Scientist: The target is a VTC domain-containing protein from Marinilabilia salmonicolor, possibly just one domain of it. Its sequence is: MNKKYVIPSTMIPEILKALTPFYYIQEINNRTIASYATLYYDTPDFSFYHAHVNGKLNRSKVRVREYTDCDQRFLEIKRKNNKGRTRKFRIPHPHLKLAAYDFISYHIPKTTPSLLSPSLHNTFKRITLADKKFTERITIDFDISMKAPNHQKPVQLPGLTILEIKQDYFSDSLLQKILNKYRIQATSLSKYCLGMSITNNQVKSNNYKAKIHFLKKKIQL

The binder is a 126-residue nanobody, starting as: EVQLLESGGGLVQAGDSLRLSCAASGRTFSIESMGWFRQAPGKEREFVAAIDVEIGSKYYADSVKGRFTISRDNAKNTVYLQMNSLKPEDTAIYYCAAEDADDSSGFFKPGKLAYWGQGTQVTVSS

A model of the two together, with the target as the first chain:
């Protein structure tokens, strides 16, 4: 069960103050704010993007994610099934293309891995929290930047924060109660689809452009 | 399957240090994270620390933060718990546990951990 929210980044300190008595904070290299760089891959007709924006129940993402603080890069696949379960699979970014192709073919059998190419680059910072019973994980993504791979200038999303609540099964969440108090409702949002819609003119993007416009007005960006 | 073997427990005095090891063997490529739990007599098993075996991101219980350090040696498929400034309250059986990558929810929950060691006793005298 995944729920996403968009908030102004100025709310982050208040949210952390409310959560930290009840959550463990993840550390990477003795830091609680981690830096990420992600390169997404898609088919020539952007079938992964379109599966998501068309609401397909079974959908996938293929990406190479750099965990900048530990100088580690991973080839990752995220799969969502028709039961709403999201699974993430990753290996250290292989030196050999065949190892990468084998990994992709195993997890997404109908895909031709050699036809996948870069489609979006993003960077962001993340704070990760886990409740003390380990039934819920919260991610707080901010300082988000999006770039098409053939462009030099990224599109910044200043002041925009994406919260995600991940649970094994539906239960009451302290963060959800806090957000309801401020009348902040869950939204369907993907960083990949958001980035593609604002950086790529070859994809269906009207729904996400309207969503982006609404969200910017709501958080006064 | 995966087997976990703890070592390094023992009897020490308050203020001493001790290092626990947990060596994983078998199908270790399926492990996403490893960590430590402890159980004192008459108490429920409690979380101590966890580490992602590839990225090295870590979680600590509040009671051990600043005193205990979890680390990994991927070449040996081994996770360590360095325990400094030990207190009598740290006396417990320490269990190593591992989360299987097939449960990619990312939750490190005792009832969902696929693999457990047999435990190693740590006793801290005053």
């Amino acid at each position: 069960m995944n729920k996403k929210y968009v908030i102004p980044s100025t709310m982050i300190p208040e949210i952390l103050k409310a959560l930290t008595p009840f959550y463990y904070i993840q550390e990477i290299n003795n830091r609680t704010i981690a830096s990420y760089a992600t390169l997404y891959y898609d088919t020539p007709d952007f079938s992964f993007y379109h599966a998501h924006v068309n609401g397909k129940l079974n959908r996938s993402k293929v990406r190479v994610r750099e965990y900048t603080d530990c100088d580690q890069r991973f080839l990752e696949i995220k799969r969502k099934n028709n039961k709403g379960r999201t699974r993430k699979f990753r290996i250290p970014h292989p030196h050999l293309k065949l190892a990468a192709y084998d990994f992709i073919s195993y997890h997404i059998p109908k895909t031709t891995p050699s036809l996948l190419s870069p489609s979006l680059h993003n960077t962001f910072k993340r704070i990760t929290l886990a409740d003390k019973k380990f039934t819920e994980r919260i991610t707080i993504d901010f300082d988000i930047s999006m770039k098409a791979p053939n462009h030099q200038k990224p599109v910044q999303l200043p002041g925009l924060t994406i919260l995600e609540i991940k649970q094994d099964y539906f239960s009451d969440s302290l963060l959800q109660k806090i957000l309801n108090k401020y009348r902040i409702q869950a939204t369907s949002l993907s960083k990949y689809c958001l980035g593609m819609s604002i950086t790529n003119n070859q994809v269906k993007s009207n729904n996400y452009k309207a969503k982006i416009h609404f969200l910017k007005k709501k958080i006064q960006l | 399957e995966v087997q976990l073997l703890e070592s390094g427990g023992g009897l020490v005095q308050a203020g001493d240090s001790l290092r626990l090891s947990c060596a994983a063997s078998g199908r270790t490529f399926s492990i996403e994270s490893m960590g430590w739990f402890r159980q004192a007599p008459g108490k429920e098993r409690e979380f101590v620390a966890a580490i992602d075996v590839e990225i090295g991101s870590k979680y600590y219980a509040d009671s051990v933060k600043g005193r205990f350090t979890i680390s990994r040696d991927n070449a040996k498929n081994t996770v360590y718990l360095q325990m400094n400034s030990l207190k009598p309250e740290d006396t417990a059986i320490y269990y190593c546990a591992a989360e299987d990558a097939d449960d990619s929810s990312g939750f490190f929950k005792p009832g969902k951990l696929a693999y457990w060691g047999q435990g190693t006793q740590v006793t801290v005298s005053s």

What is the site like?

Colleague: It combines strands and loops. With each chain numbered sequentially, not by an antibody scheme, the binder's CDR2 loop meets target Y24 to E27, Y67, F74 and R90, while CDR3 reaches target F134, R137 and D168. The structures come from models, and the binding effects are predicted from them, not measured. Each variant is compared with its parent, the best design so far.

Scientist: In your opinion, does I55A/S104K push affinity up or down?

Colleague: Far down, by prediction. In the parent, I55 in CDR2 rests against target Y67, F74 and R90, and S104 in CDR3 against target K88. The variant has no reliable pose, but alanine may underfill the aromatic patch, and lysine may repel K88.

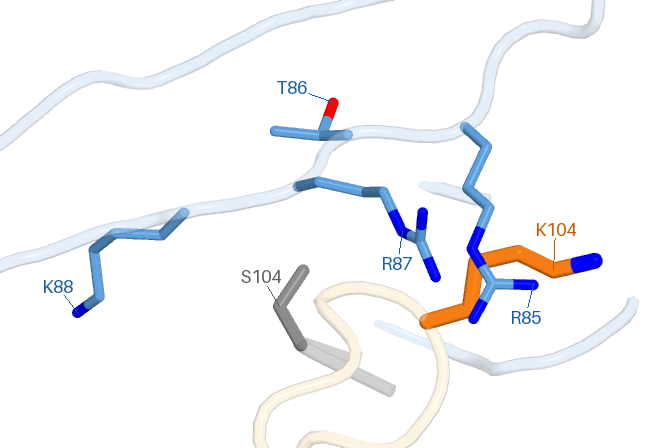
S104K is overlaid on the parent's pose, with the old side chain gray, the new one orange and target R85 to K88 blue. Each close-up shows one of several predicted models, with close polar atoms joined by dashes; a bond that most other predictions lack is treated as absent in the text.

Scientist: Does K58R/F107W/F108G weaken or strengthen the association?

Colleague: It is predicted to weaken it greatly. Binder K58 hydrogen-bonds to target E27 backbone to backbone, which arginine could also do. Both binder phenylalanines touch target F134, so I suspect crowding by tryptophan or lost packing with glycine, though the new arrangement is uncertain.

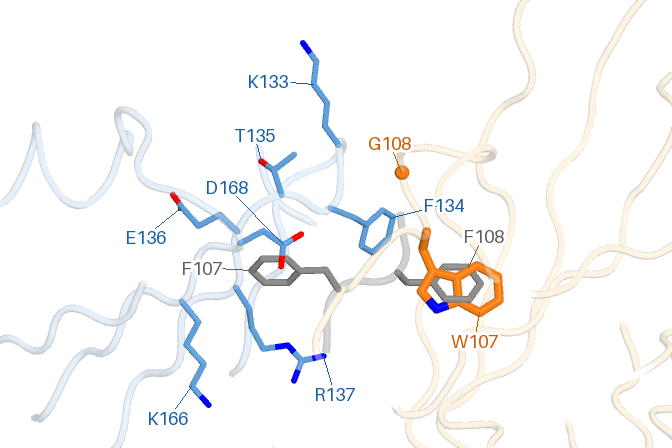
F107W/F108G is overlaid on the parent's pose beside target F134, R137 and D168.

Scientist: Would S104R/F107G/K112V outcompete the parent?

Colleague: No, it is expected to lose badly. Binder R104 sits near the like charge of target R87, G107 gives up packing against target F134, R137 and K166 to D168, and V112 loses the salt bridge to D168. Binder E54 also loses its bridge to target R90. New contact between binder K109 and D168 apparently cannot compensate.

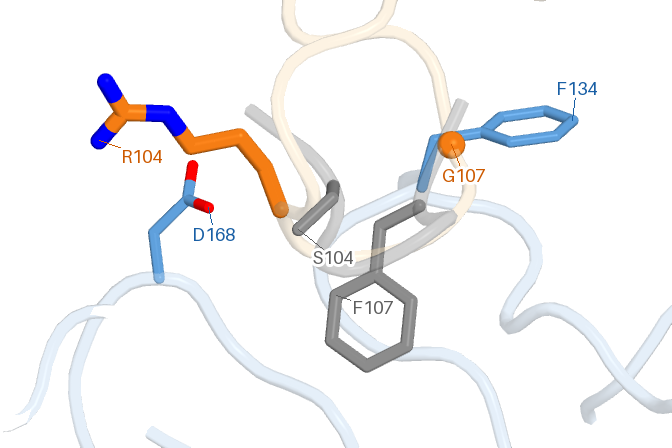
S104R/F107G appears with target F134 and D168, the parent overlaid on the new pose.

Scientist: True or false: Y59N/S105Y/K112Q boosts affinity.

Colleague: False; predicted affinity drops sharply. The parent's Y59 covers target Y24, I25, Q26 and A130 and hydrogen-bonds to Q26, while its S105 and K112 hold target D168. No dependable pose emerges, but asparagine offers less surface and glutamine removes a complementary charge.

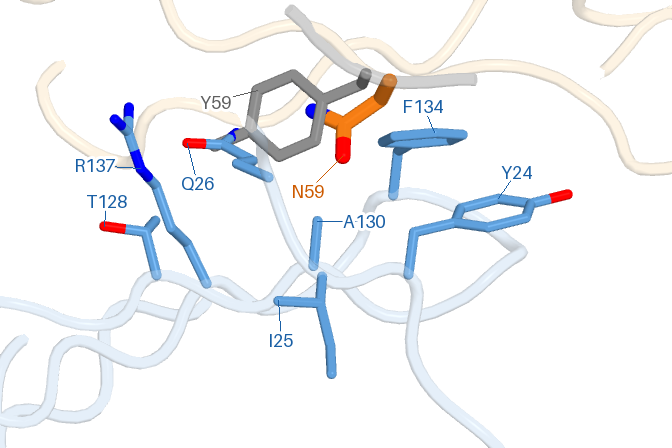
Y59N is shown with target Y24, I25, Q26 and A130.

Scientist: Is I55F/D102N predicted to bind more strongly?

Colleague: No, it appears to bind much more weakly. Binder D102 only grazes target R87, whereas I55 fits against target Y67 and F74. A rigid ring may be too bulky there, but the placement is unresolved and neither mutation is isolated.

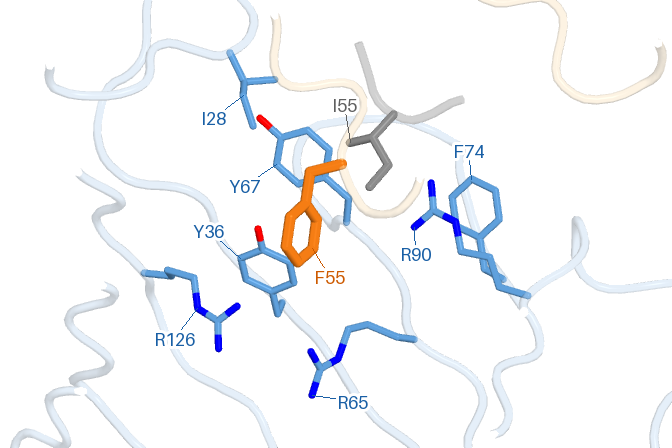
I55F is shown with target Y67, F74 and R90.

Scientist: Can you determine whether binding rises after S57R/K58A?

Colleague: It falls steeply in the prediction. Binder R57 extends from target Q26 to E27, I28 and A34, A58 keeps the backbone bond, and CDR3 gains contacts with target R137 and Y169. However, binder D52 loses its salt bridge to target R90, and binder I55 leaves target F74. Those losses may outweigh the additions.

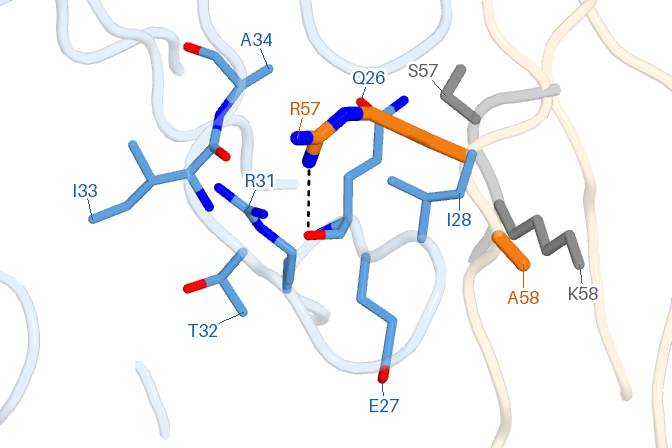
S57R/K58A appears beside target Q26, E27, I28 and A34.

Scientist: Which way do you think S57P/D102S moves affinity?

Colleague: Down, by a large computed margin. Binder S57 lies against target Q26, beside the backbone bond to target E27. Proline might distort that stretch, while serine at 102 removes a negative charge near target R87. There is no trustworthy pose to settle it.

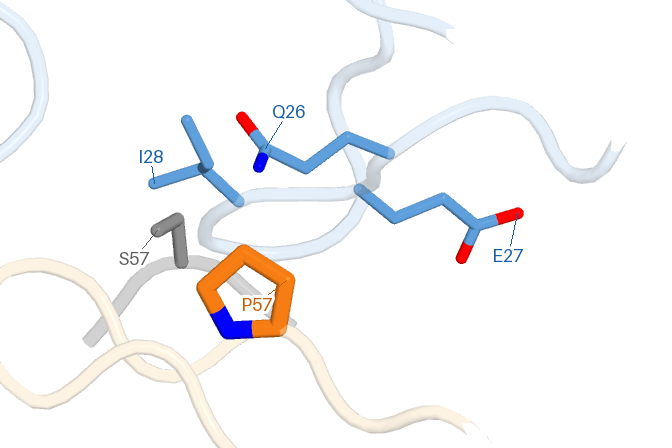
S57P is shown with target Q26, E27 and I28.

Scientist: Does I55R/S104G/F108Y strengthen or weaken the association?

Colleague: It weakens it severely, the model suggests. The new contacts are unclear, but arginine brings positive charge to a position near target R90. Glycine may loosen CDR3 beside target K88, and tyrosine adds a hydroxyl to the ring that meets target F134.

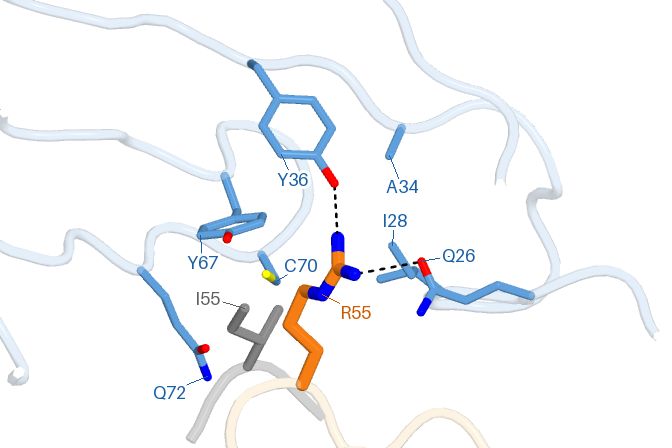
I55R appears among target I28, Y36, Y67 and Q72.

Scientist: Would S105R/P110E beat the parent to the target?

Colleague: Yes, plausibly, and by a wide predicted margin, so it becomes the parent. Binder R105 replaces a hydrogen bond to target D168 with a salt bridge, and binder Y59 gains contact with target F134. Charge pairing is a reasonable explanation, although E110, which like the proline makes no lasting contact, could help by changing the loop's shape.

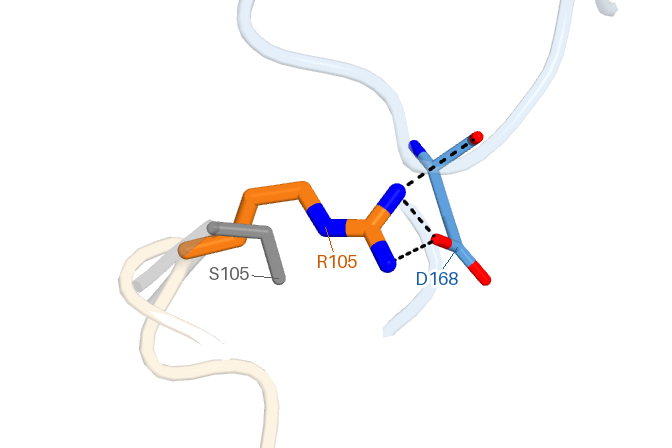
S105R is shown with target D168.

Scientist: True or false: G56Q/R105K/F108V raises affinity.

Colleague: False; computed affinity is far lower. Binder G56 only brushes target E27, but its flexibility may matter. Lysine keeps the charge that pairs with target D168 but shortens the reach, and valine offers target F134 less surface. Without a reliable pose, these remain guesses.

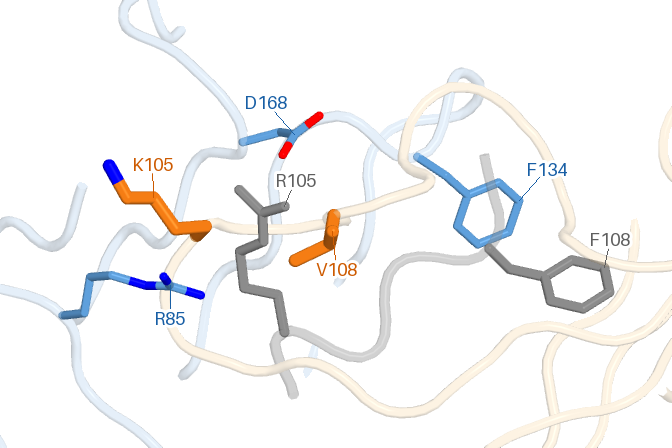
R105K/F108V is overlaid on the parent's pose near target R85, F134 and D168.

Scientist: Is E54D/I55V/S57G predicted to bind more tightly?

Colleague: No, it appears weaker. Binder D54 keeps the salt bridge to target R90, but V55 touches target I28 and Y67 while losing F74 and R90, and G57 hardly reaches target Q26. Elsewhere, one salt bridge forms, another breaks, and binder Y59 loses some packing. Shortening three side chains probably loosens CDR2's fit.

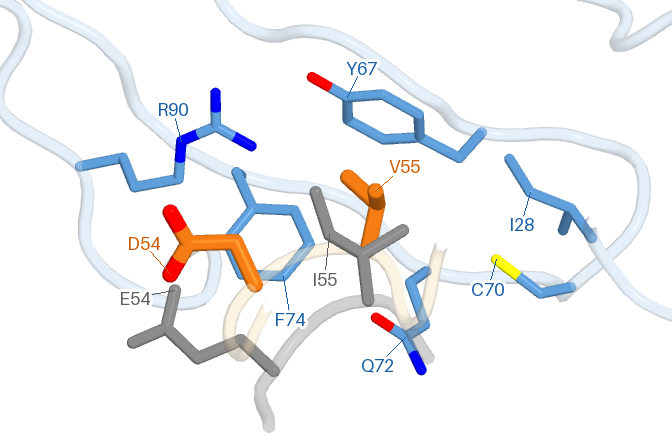
E54D/I55V appears with target I28, Y67, F74 and R90.

Scientist: Tell me whether binding rises after F107Y/K112R.

Colleague: No, modelled binding falls. The parent's F107 nestles against target T135 to R137 and K166 to D168, whereas tyrosine merely skims target F134, perhaps because its hydroxyl fits poorly. Binder R112 loses even lysine's faint contact with D168.

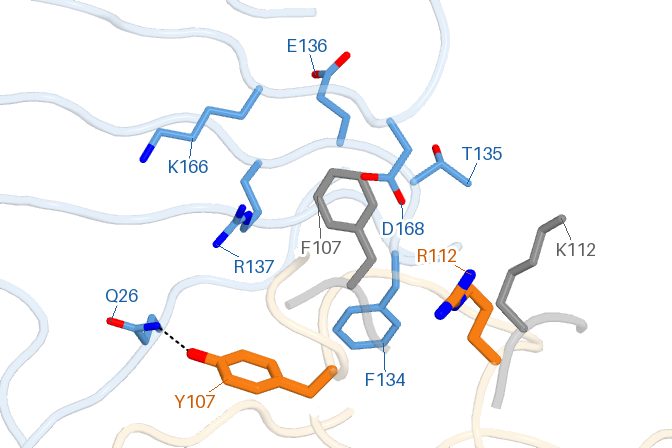
F107Y/K112R is shown with target F134, R137 and D168.

Scientist: What is your view of Y59P/F107Y: affinity up or down?

Colleague: Substantially down, as predicted by the model. Tyrosine again replaces a well-packed phenylalanine, and proline removes the binder ring spanning target Y24 to Q26, A130 and F134, along with hydrogen bonds to Q26 and R137. That likely adds to the damage, though the variant cannot be placed confidently.

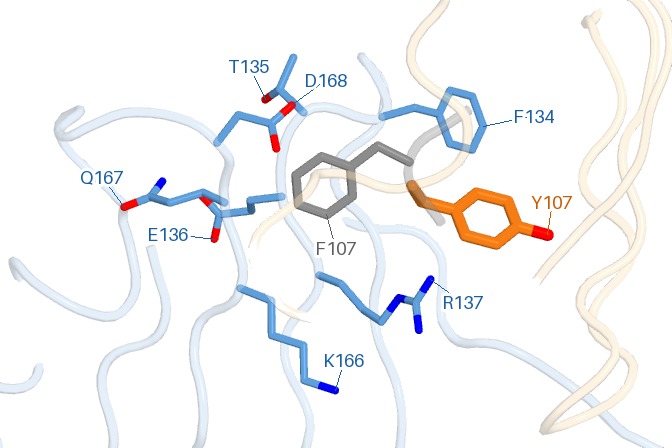
F107Y appears beside target F134 to R137 and K166 to D168.

Scientist: Does G106I/F107G/K109N weaken or strengthen the association?

Colleague: It strengthens it in the prediction, and becomes the parent. Binder I106 keeps its backbone bond to target R137 and takes over the surface F107 covered, plus target F134, while G107 barely participates. Binder N109 stays against F134 and hydrogen-bonds to the backbone of target K133. Binder K112 regains its salt bridge to target D168, though binder D52 loses its bridge to target R90. Glycine at 107, seen earlier in a losing variant, may be tolerated here because its neighbor supplies the hydrophobic bulk.

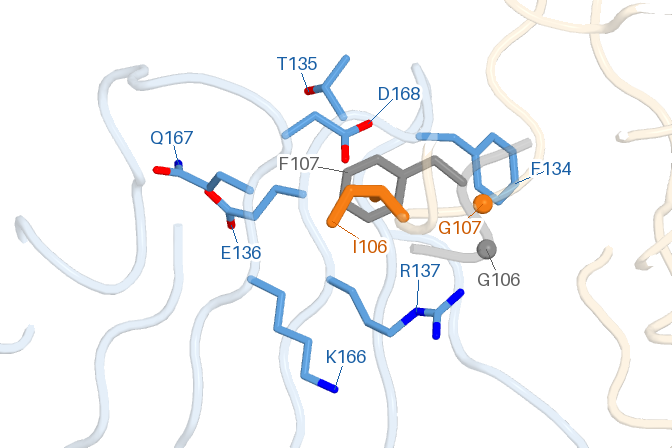
G106I/F107G appears with target F134 to R137 and K166 to D168, the parent overlaid on the new pose.

Scientist: Would I55G/N109V/K112N outcompete this parent?

Colleague: No, it is expected to lose heavily. Glycine removes the side chain facing target Y67, F74 and R90, valine's side chain cannot hydrogen-bond to target K133, and asparagine cannot form a salt bridge with target D168. Any could contribute, and the pose is uncertain.

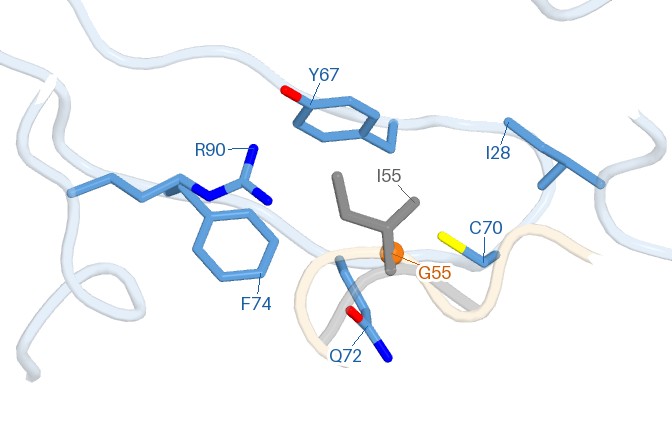
I55G is overlaid on the parent's pose near target Y67, F74 and R90.

Scientist: Which design comes out best overall?

Colleague: The one carrying S105R/G106I/F107G/K109N/P110E, with a confidently modelled interface and much stronger predicted binding than the start: EVQLLESGGGLVQAGDSLRLSCAASGRTFSIESMGWFRQAPGKEREFVAAIDVEIGSKYYADSVKGRFTISRDNAKNTVYLQMNSLKPEDTAIYYCAAEDADDSRIGFNEGKLAYWGQGTQVTVSS

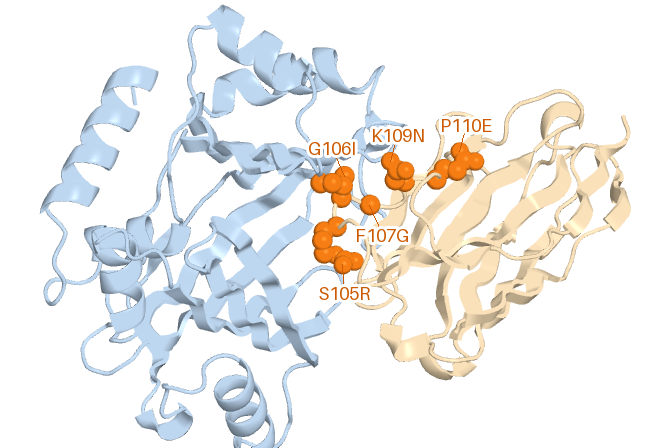
The whole complex shows the target in pale blue and the binder in pale orange, with side chains that differ from the start as orange spheres.

Scientist: So what does this target want from a binder?

Colleague: The mutations come in groups, so individual roles are inferred. In CDR2, the predictions favor isoleucine at 55 against target Y67 and F74, an acid at 54 for target R90, and tyrosine at 59 across target Y24 to Q26. The framework adds F47 against target Y24 and F134, and D62 paired with target K132.

In CDR3, they favor a hydrophobic side chain against target T135 to R137 and K166 to D168, supplied by I106 or F107, with phenylalanine at 108 on target F134. Positive charge near target D168 also suits: binder R105 makes that salt bridge when introduced, but K112 makes it in the final design.

They argue against resizing binder position 55, prolines at 57 or 59, positive charge at 104 beside target R87 and K88, and removing CDR3's hydrophobic bulk without replacing it.